# Recognition of a Flavobacterium lipocalin-like protein by a minibinder

The target is a lipocalin-like domain-containing protein from Flavobacterium: MKFVKTASKLVQITNLKNSVMKKVKILAMAILAISFGACSSDDDSSNNNMGSIAGRYNLTEFNTGAATDFNQDGTASTNQMDESSCYDARRIDFNSDNTFTYDMDYILIDTSTGVAVCADNTVSGTWTATNSVITATYEQENGTEVTLNFVRSNNGRTLTQTTTLTTYPDRNSEGVAYNRVGSVTTVFTKQ

The starting design is a 65-residue minibinder: QNFFPDPPPTKDPAMAVLQEIVRFLVDNGAGNVSDEELERFVMERLDRLSESQIEDFLRILEEAT

Backbone model:
Amino acid sequence: MKFVKTASKLVQITNLKNSVMKKVKILAMAILAISFGACSSDDDSSNNNMGSIAGRYNLTEFNTGAATDFNQDGTASTNQMDESSCYDARRIDFNSDNTFTYDMDYILIDTSTGVAVCADNTVSGTWTATNSVITATYEQENGTEVTLNFVRSNNGRTLTQTTTLTTYPDRNSEGVAYNRVGSVTTVFTKQ
Amino acid sequence: QNFFPDPPPTKDPAMAVLQEIVRFLVDNGAGNVSDEELERFVMERLDRLSESQIEDFLRILEEAT
Repeated sequence: MKFVKTASKLVQITNLKNSVMKKVKILAMAILAISFGACSSDDDSSNNNMGSIAGRYNLTEFNTGAATDFNQDGTASTNQMDESSCYDARRIDFNSDNTFTYDMDYILIDTSTGVAVCADNTVSGTWTATNSVITATYEQENGTEVTLNFVRSNNGRTLTQTTTLTTYPDRNSEGVAYNRVGSVTTVFTKQ
Repeated sequence: QNFFPDPPPTKDPAMAVLQEIVRFLVDNGAGNVSDEELERFVMERLDRLSESQIEDFLRILEEAT
């Protein structure tokens, strides 16, 4: 057998890797640019007149960058709680001892089959607060530390957290579930 | 502002690699990572993926950029 097939495969793999590196460098530049343009809102909601932080906050909105018709009922929504009950039990408990527990209910997609099921992931950690922002920190299973920032509003009854670059569930034109890249804004309401 | 700090858990190998790369860039500061360092980090993770998973990863990157 001549080397023609092996050489063609090597060129294809090299082209894929070069394309990947191009896009990763663009992603690195975008991450850097987001760092400079991050949250510059100077709203006067910074006063600590909003009462106690401690309490249970239930997810009330799961807002995605683009509208989805994930339940396939013909009506697309940017609030994915209109599209799935998988989020219904998502909630955060902030405790007065500066610990928290976050029941992170989500839609798990098996990319090999396009099948979606409800799943959960519960994390726990510690929180601090400055002005109208709660900073919560937990460790992932691999030991990586994650920091979440929740903006308090509505007299302390509402928490909003935005992840600019993440994924959310969608379906393609054939109804197959996949993870779409974009932004997610979660809104929690104090119980 | 959040920079991909808390994506939901995933069993998609291509998405998992994206999450690792983003975490690496955030933790080290994207401007502090040399091109050689970044390429090494990325290539080590691509070597764990099949060709079709690398194609999936490229599609995900195109959506993110």

The site has two parts. A helical stretch of the target presents a hydrophobic surface from L16 to I34, with the lysines K9, K17, K23 and K25 nearby, and the binder's three helices gather around it. The target's strands and loops, including L148, L165 to T167 and V181, form a second surface, met mainly by the binder's proline-rich N-terminal loop.

Every structure and binding effect described here is computed, not measured. Each mutant is built on the best design so far and compared with it, and all replacements are in the binder.

## 1. E39D

E39D is predicted neither to help nor to hurt binding. In helix 2, E39 lies against target M21. The shorter aspartate keeps that contact and adds a salt bridge to target K25, while the binder shifts and its D12 leaves target T111. The new ion pair brings no net gain, and E39 stays.

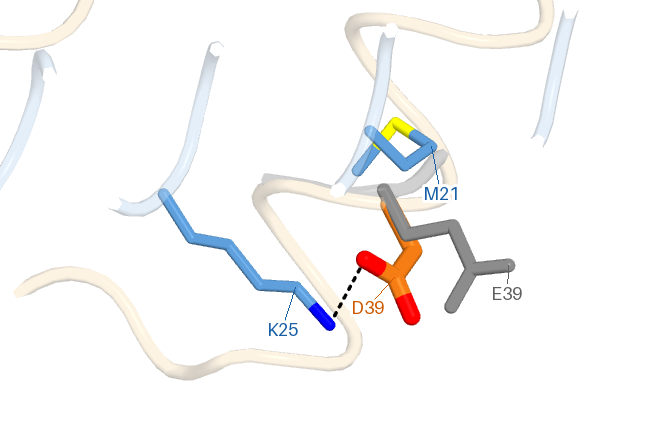
E39D near target M21 and K25, with the old binder laid onto the new pose, the old side chain gray, the new one orange and target residues blue. Only one of the repeated predictions is pictured each time, with dashes for its possible hydrogen bonds; the description keeps to bonds found in a majority of the models.

## 2. D35S, E39I, V42F and E63L

Carrying D35S, E39I, V42F and E63L, the binder is impaired in predicted binding. Beforehand, V42 sits against target M21 and V24, and E63 hydrogen-bonds to the backbone of target V181. Phenylalanine may crowd the first site, and a leucine side chain cannot make that hydrogen bond. The mutant cannot be placed reliably on the target, however, so the cause is uncertain. It is set aside.

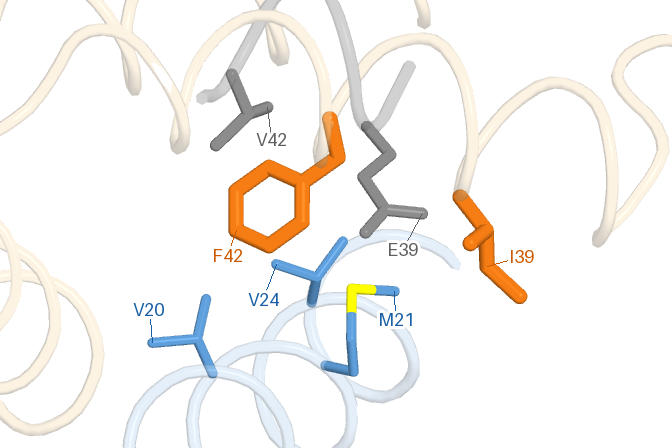
V42F and E39I with target V20, M21 and V24.

## 3. E55R

The computed effect of E55R on binding is favorable. Both side chains rest on target L16 from helix 3. Elsewhere, binder N2 and F4 gain main-chain hydrogen bonds to target T164 and L165. These may contribute, though the local contacts do not explain why reversing the charge helps. E55R is carried forward.

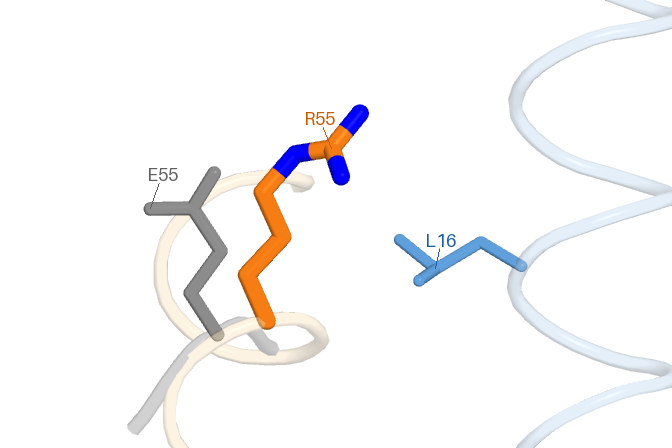
E55R beside target L16.

## 4. I60M

Under I60M, predicted affinity for the target goes up sharply. Isoleucine at this helix 3 position only grazes target V181, whereas methionine settles against it, probably because its unbranched, flexible chain reaches farther. The binder's loop also gains contacts, with P8 and P9 meeting target N121 and the P9 backbone hydrogen-bonding to target Y106. I60M joins E55R in the best design so far.

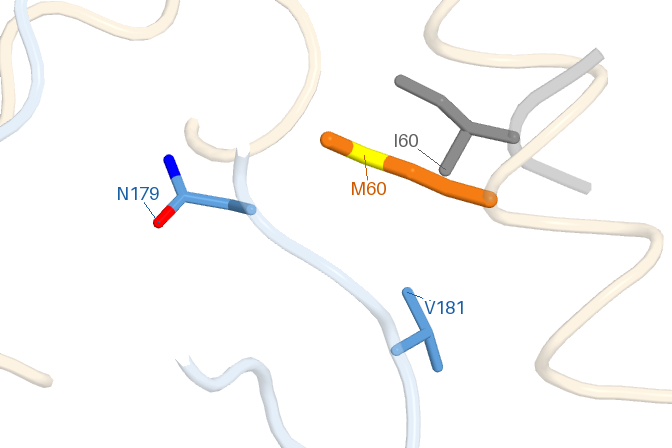
I60M with target N179 and V181.

## 5. M15L

Against the target, the M15L form is expected to perform on a par with the best design so far. Both residues lie on target T167 and N179 from helix 1, suggesting that a hydrophobic side chain of similar size is enough here. M15 is retained.

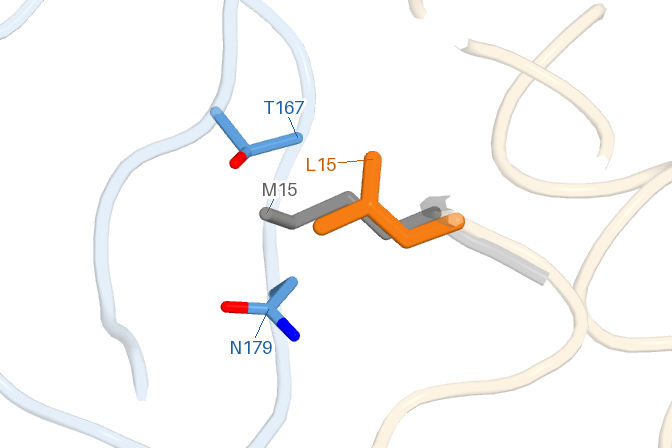
M15L with target T167 and N179.

## 6. D47N

For this binder, D47N is predicted to be binding-neutral. The salt bridge from helix 2 to target K17 becomes a hydrogen bond, so an uncharged polar partner appears to serve this lysine equally well. D47 remains.

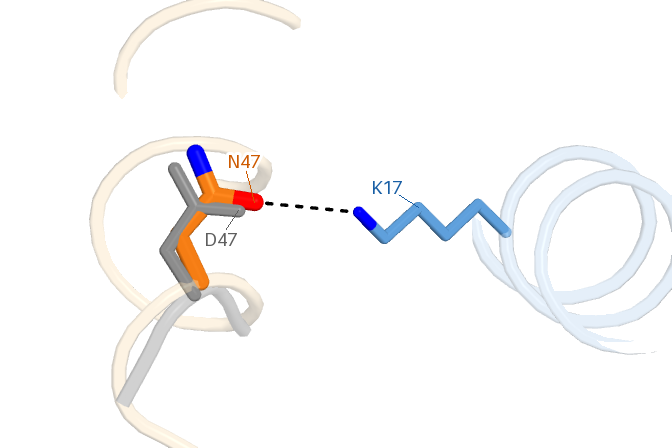
D47N beside target K17.

## 7. N2S, D6P, V17I and L58R

Evaluated together, N2S, D6P, V17I and L58R greatly hurt modelled binding. Binder positions 2 and 4 lose their main-chain bonds to target T164 and L165, and P6 lacks the hydrogen bond that D6 makes to target Q140. R58 brings a charge against the hydrophobic target residues L16 and V20, while position 17 has no lasting contact in either form. The loosened loop and the added charge are both plausible causes, and none of the replacements is kept.

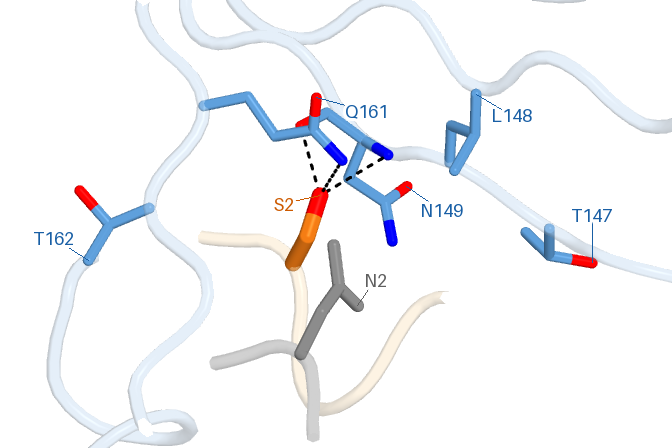
N2S with target T147, L148, N149, Q161 and T162.

## 8. D6S, D12N, L25M and L61E

Carrying D6S, D12N, L25M and L61E, the binder is severely impaired in predicted binding. No dependable bound arrangement emerges, leaving only the old contacts as a guide. L61 normally nestles among target V20, K23 and V24, where a carboxylate could be costly to bury, and D6 and D12 hydrogen-bond to target Q140 and N179. The loss cannot be assigned to one replacement, and the mutant is dropped.

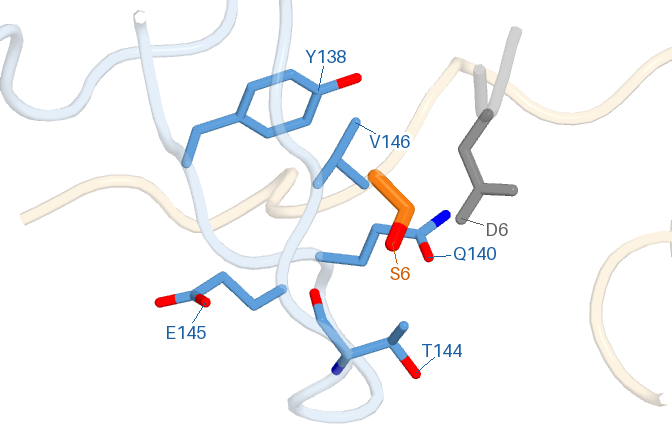
D6S with target Y138, Q140, T144, E145 and V146, the mutant laid onto the earlier design's pose.

## 9. D6R

The predicted effect of D6R on binding is strongly detrimental. D6 hydrogen-bonds to target Q140 and touches target V146, but arginine finds no stable partner. The binder shifts, and its N2 and F4 lose their main-chain bonds to the target. A long, positive side chain here seems incompatible with the way the loop is seated, and D6 stays.

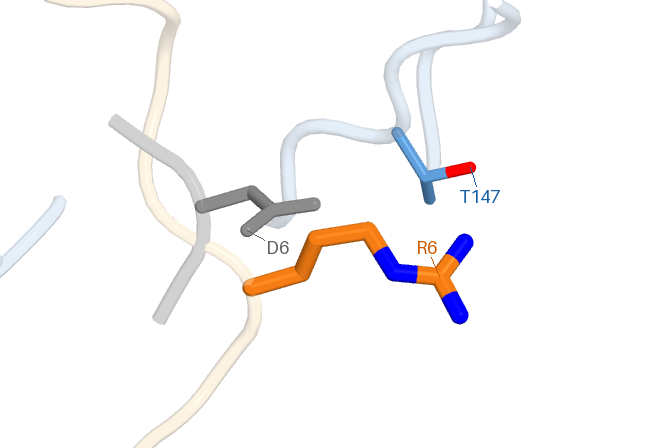
D6R with target T147, the old binder laid onto the new pose.

## 10. P7Q

Under P7Q, computed affinity holds steady. P7 has no persistent contact, whereas glutamine, which has the backbone NH that proline lacks, bonds through its main chain to target Q140. Binder D6 meanwhile loses its own hydrogen bond to that residue, so one bond may simply substitute for another. The mutant is not adopted.

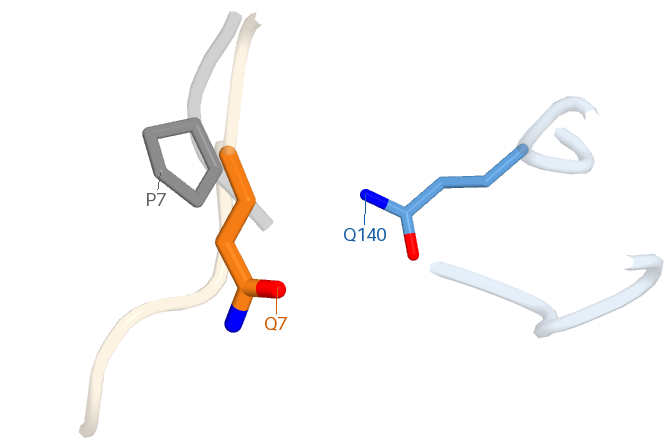
P7Q beside target Q140.

## 11. M15R, E39R, E51I and T65V

The form with M15R, E39R, E51I and T65V is predicted to perform far worse than the best design so far. R15 gains a hydrogen bond to target T167 but leaves target N179, and I51 gives up the salt bridge to target K9. Positions 39 and 65 keep their partners. In the loop, D6 and P9 lose hydrogen bonds to target Q140 and Y106. That disturbance may matter, as may the more positive charge near a lysine-rich helix. The set is discarded.

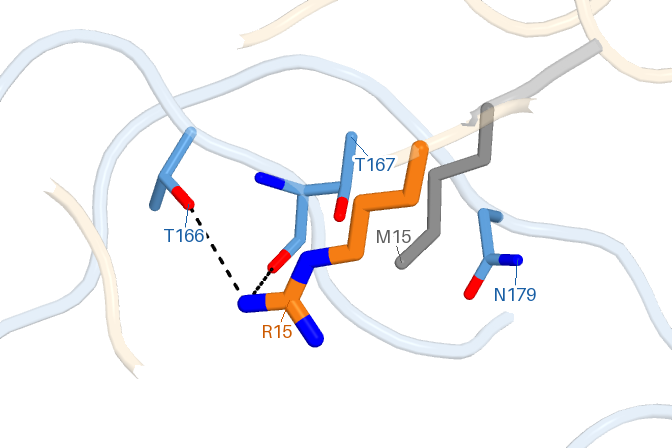
M15R with target T166, T167 and N179.

## 12. D35E

For this binder, D35E is neutral in modelled binding. Aspartate in helix 2 scarcely reaches target K25, and the extra methylene of glutamate allows a salt bridge. The cost of taking both charges partly out of water may cancel the attraction. D35 is retained.

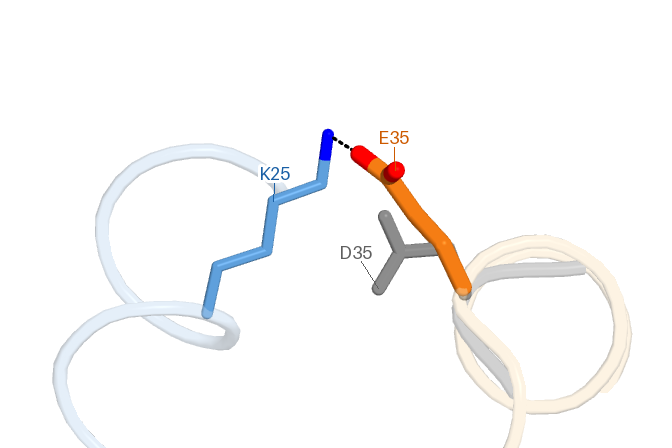
D35E beside target K25.

## 13. T65V

Evaluated alone, T65V neither helps nor hurts predicted binding. Threonine and valine have similar shapes, and both cover target I26 and L27, so the hydroxyl appears dispensable. This also points to the other replacements as the likelier source of the loss in mutant 11. T65 stays.

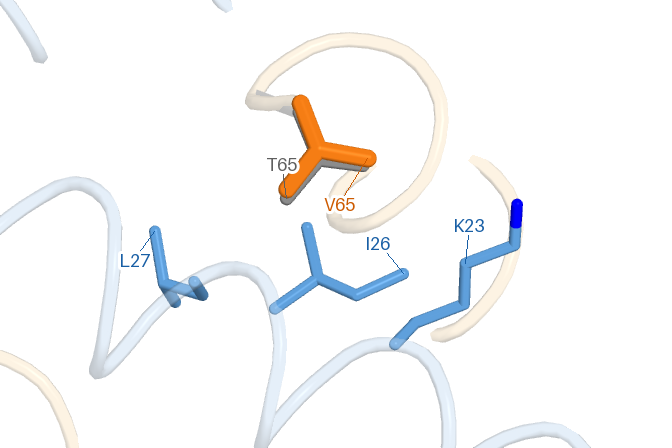
T65V with target K23, I26 and L27.

## 14. F4L, P7Q, L18F and F57L

Carrying F4L, P7Q, L18F and F57L, the binder is improved in predicted binding. In helix 1, F18 rests on target V181, which leucine only brushes. In helix 3, the smaller L57 largely withdraws from target V20 and V24, while binder I21, V22 and L25 gain contacts with target V24, L165 and L27, respectively. L4 covers less of the target than phenylalanine but preserves the main-chain bond to target L165, and Q7 again bonds to target Q140.

Repacking around helix 1 is a plausible explanation. P7Q is neutral by itself and the others are not tested singly, so none can take the credit alone. All four are carried forward.

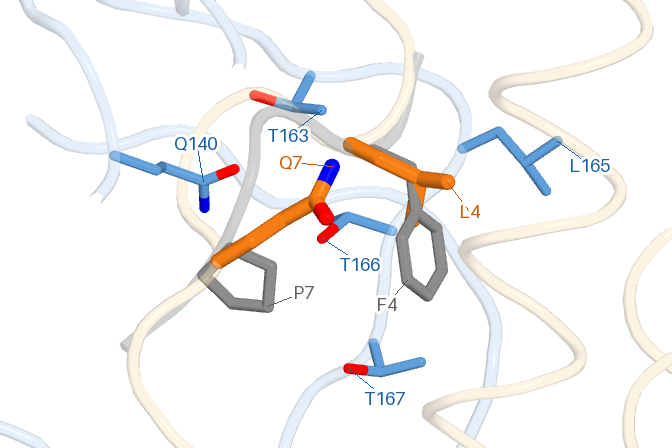
F4L and P7Q with target Q140, T163, L165, T166 and T167.

## 15. Q7H

The expected effect of Q7H on binding is neutral. Histidine keeps the backbone hydrogen bond to target Q140 and also leans against that residue, while binder R23 gains a bond to the backbone of target E145. These additions bring no evident benefit, and Q7 remains.

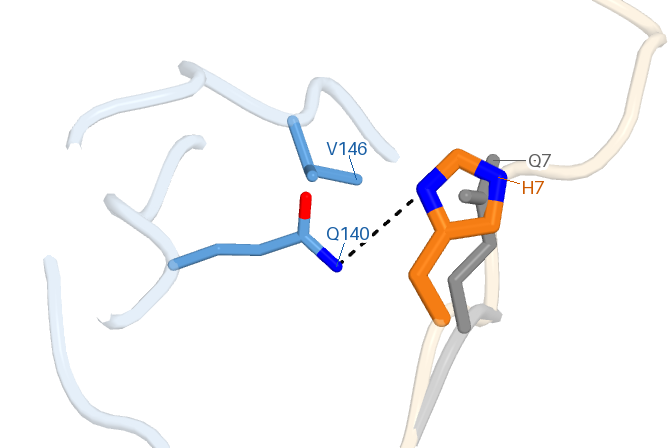
Q7H with target Q140 and V146.

## 16. I21V

Under I21V, predicted affinity is essentially unchanged. Valine is one carbon smaller but still reaches target V24 from helix 1, which probably explains the tolerance. I21 is kept.

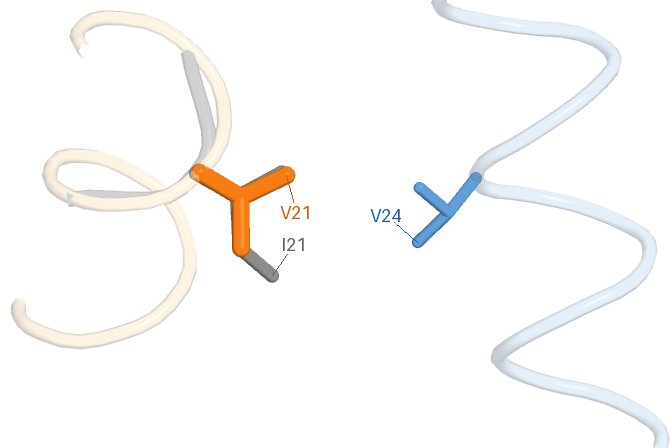
I21V beside target V24.

## 17. D6Y, M15P, A30L and E39I

The form with D6Y, M15P, A30L and E39I is computed to perform far worse than the best design so far. D6 has only glancing contacts in this background, and tyrosine lies on target V146 and L148, yet binder N2 and L4 lose their main-chain bonds to the target. P15 loses target T167 and may distort helix 1, while positions 30 and 39 keep their partners. Displacement of the loop is a reasonable inference, though no replacement is isolated. The mutant is set aside.

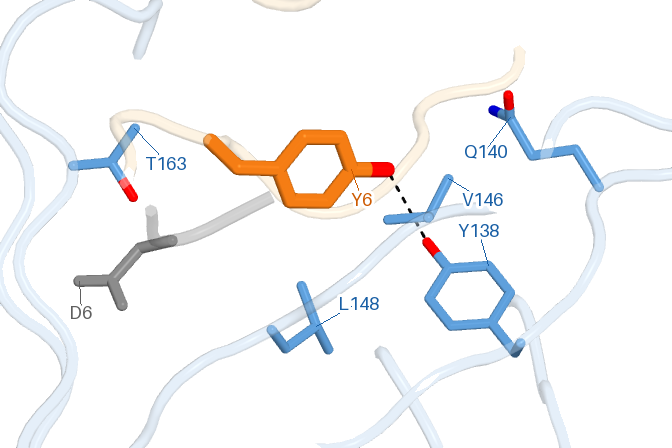
D6Y with target Y138, Q140, V146, L148 and T163, the old binder laid onto the new pose.

## 18. L25M

For this binder, L25M is predicted to be binding-neutral. Methionine stays on target L27 and A28 but loses leucine's contact with target I31. The remaining hydrophobic contact apparently suffices, and L25 is retained.

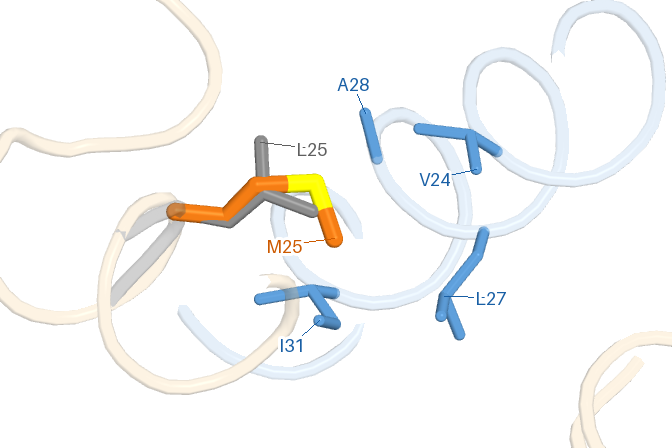
L25M with target V24, L27, A28 and I31.

## The resulting design

The best design overall is mutant 14, which carries F4L, P7Q, L18F, E55R, F57L and I60M and is predicted to bind far better than the start.

Its sequence is: QNFLPDQPPTKDPAMAVFQEIVRFLVDNGAGNVSDEELERFVMERLDRLSESQIRDLLRMLEEAT

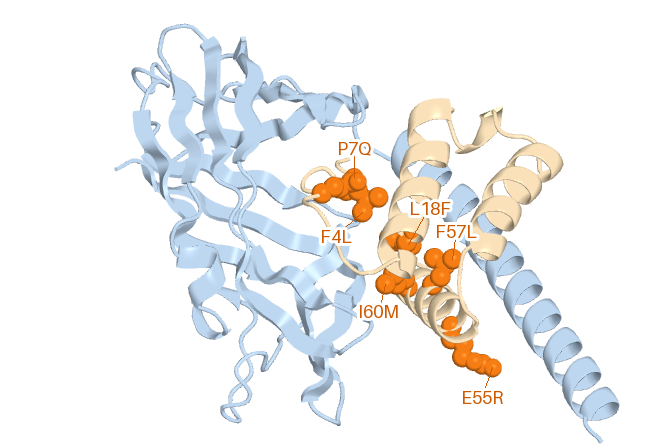
The whole final complex, with the target pale blue, the binder pale orange and the side chains that differ from the start as orange spheres.

## What the target asks of a binder

The predictions favor a binder that holds both parts of the site. Hydrophobic side chains at binder positions 21, 25, 42, 46, 58 and 61 cover the target helix, with conservative exchanges tolerated at 21 and 25. At target V181, the preference is for nonpolar side chains with enough reach. Binder M60 gives the clearest single gain, and F18 joins it as part of a favorable group. Arginine is preferred to glutamate at position 55, for reasons the contacts leave open.

On the second surface, the favored designs seat the N-terminal loop through its backbone, bonding binder positions 2, 4 and 9 to target T164, L165 and Y106. Aspartate is the safest choice at binder position 6: its hydrogen bond is dispensable, but every mutant that replaces it fares far worse. Methionine or leucine suits position 15.

The predictions offer no reward for extra salt bridges to target K25, and a neutral hydrogen-bonding partner suffices at target K17. They argue directly against arginine at binder position 6. Less certainly, because the evidence comes from combined replacements, they discourage charges at 58 and 61, arginine or proline at 15, and a bulky ring at 42.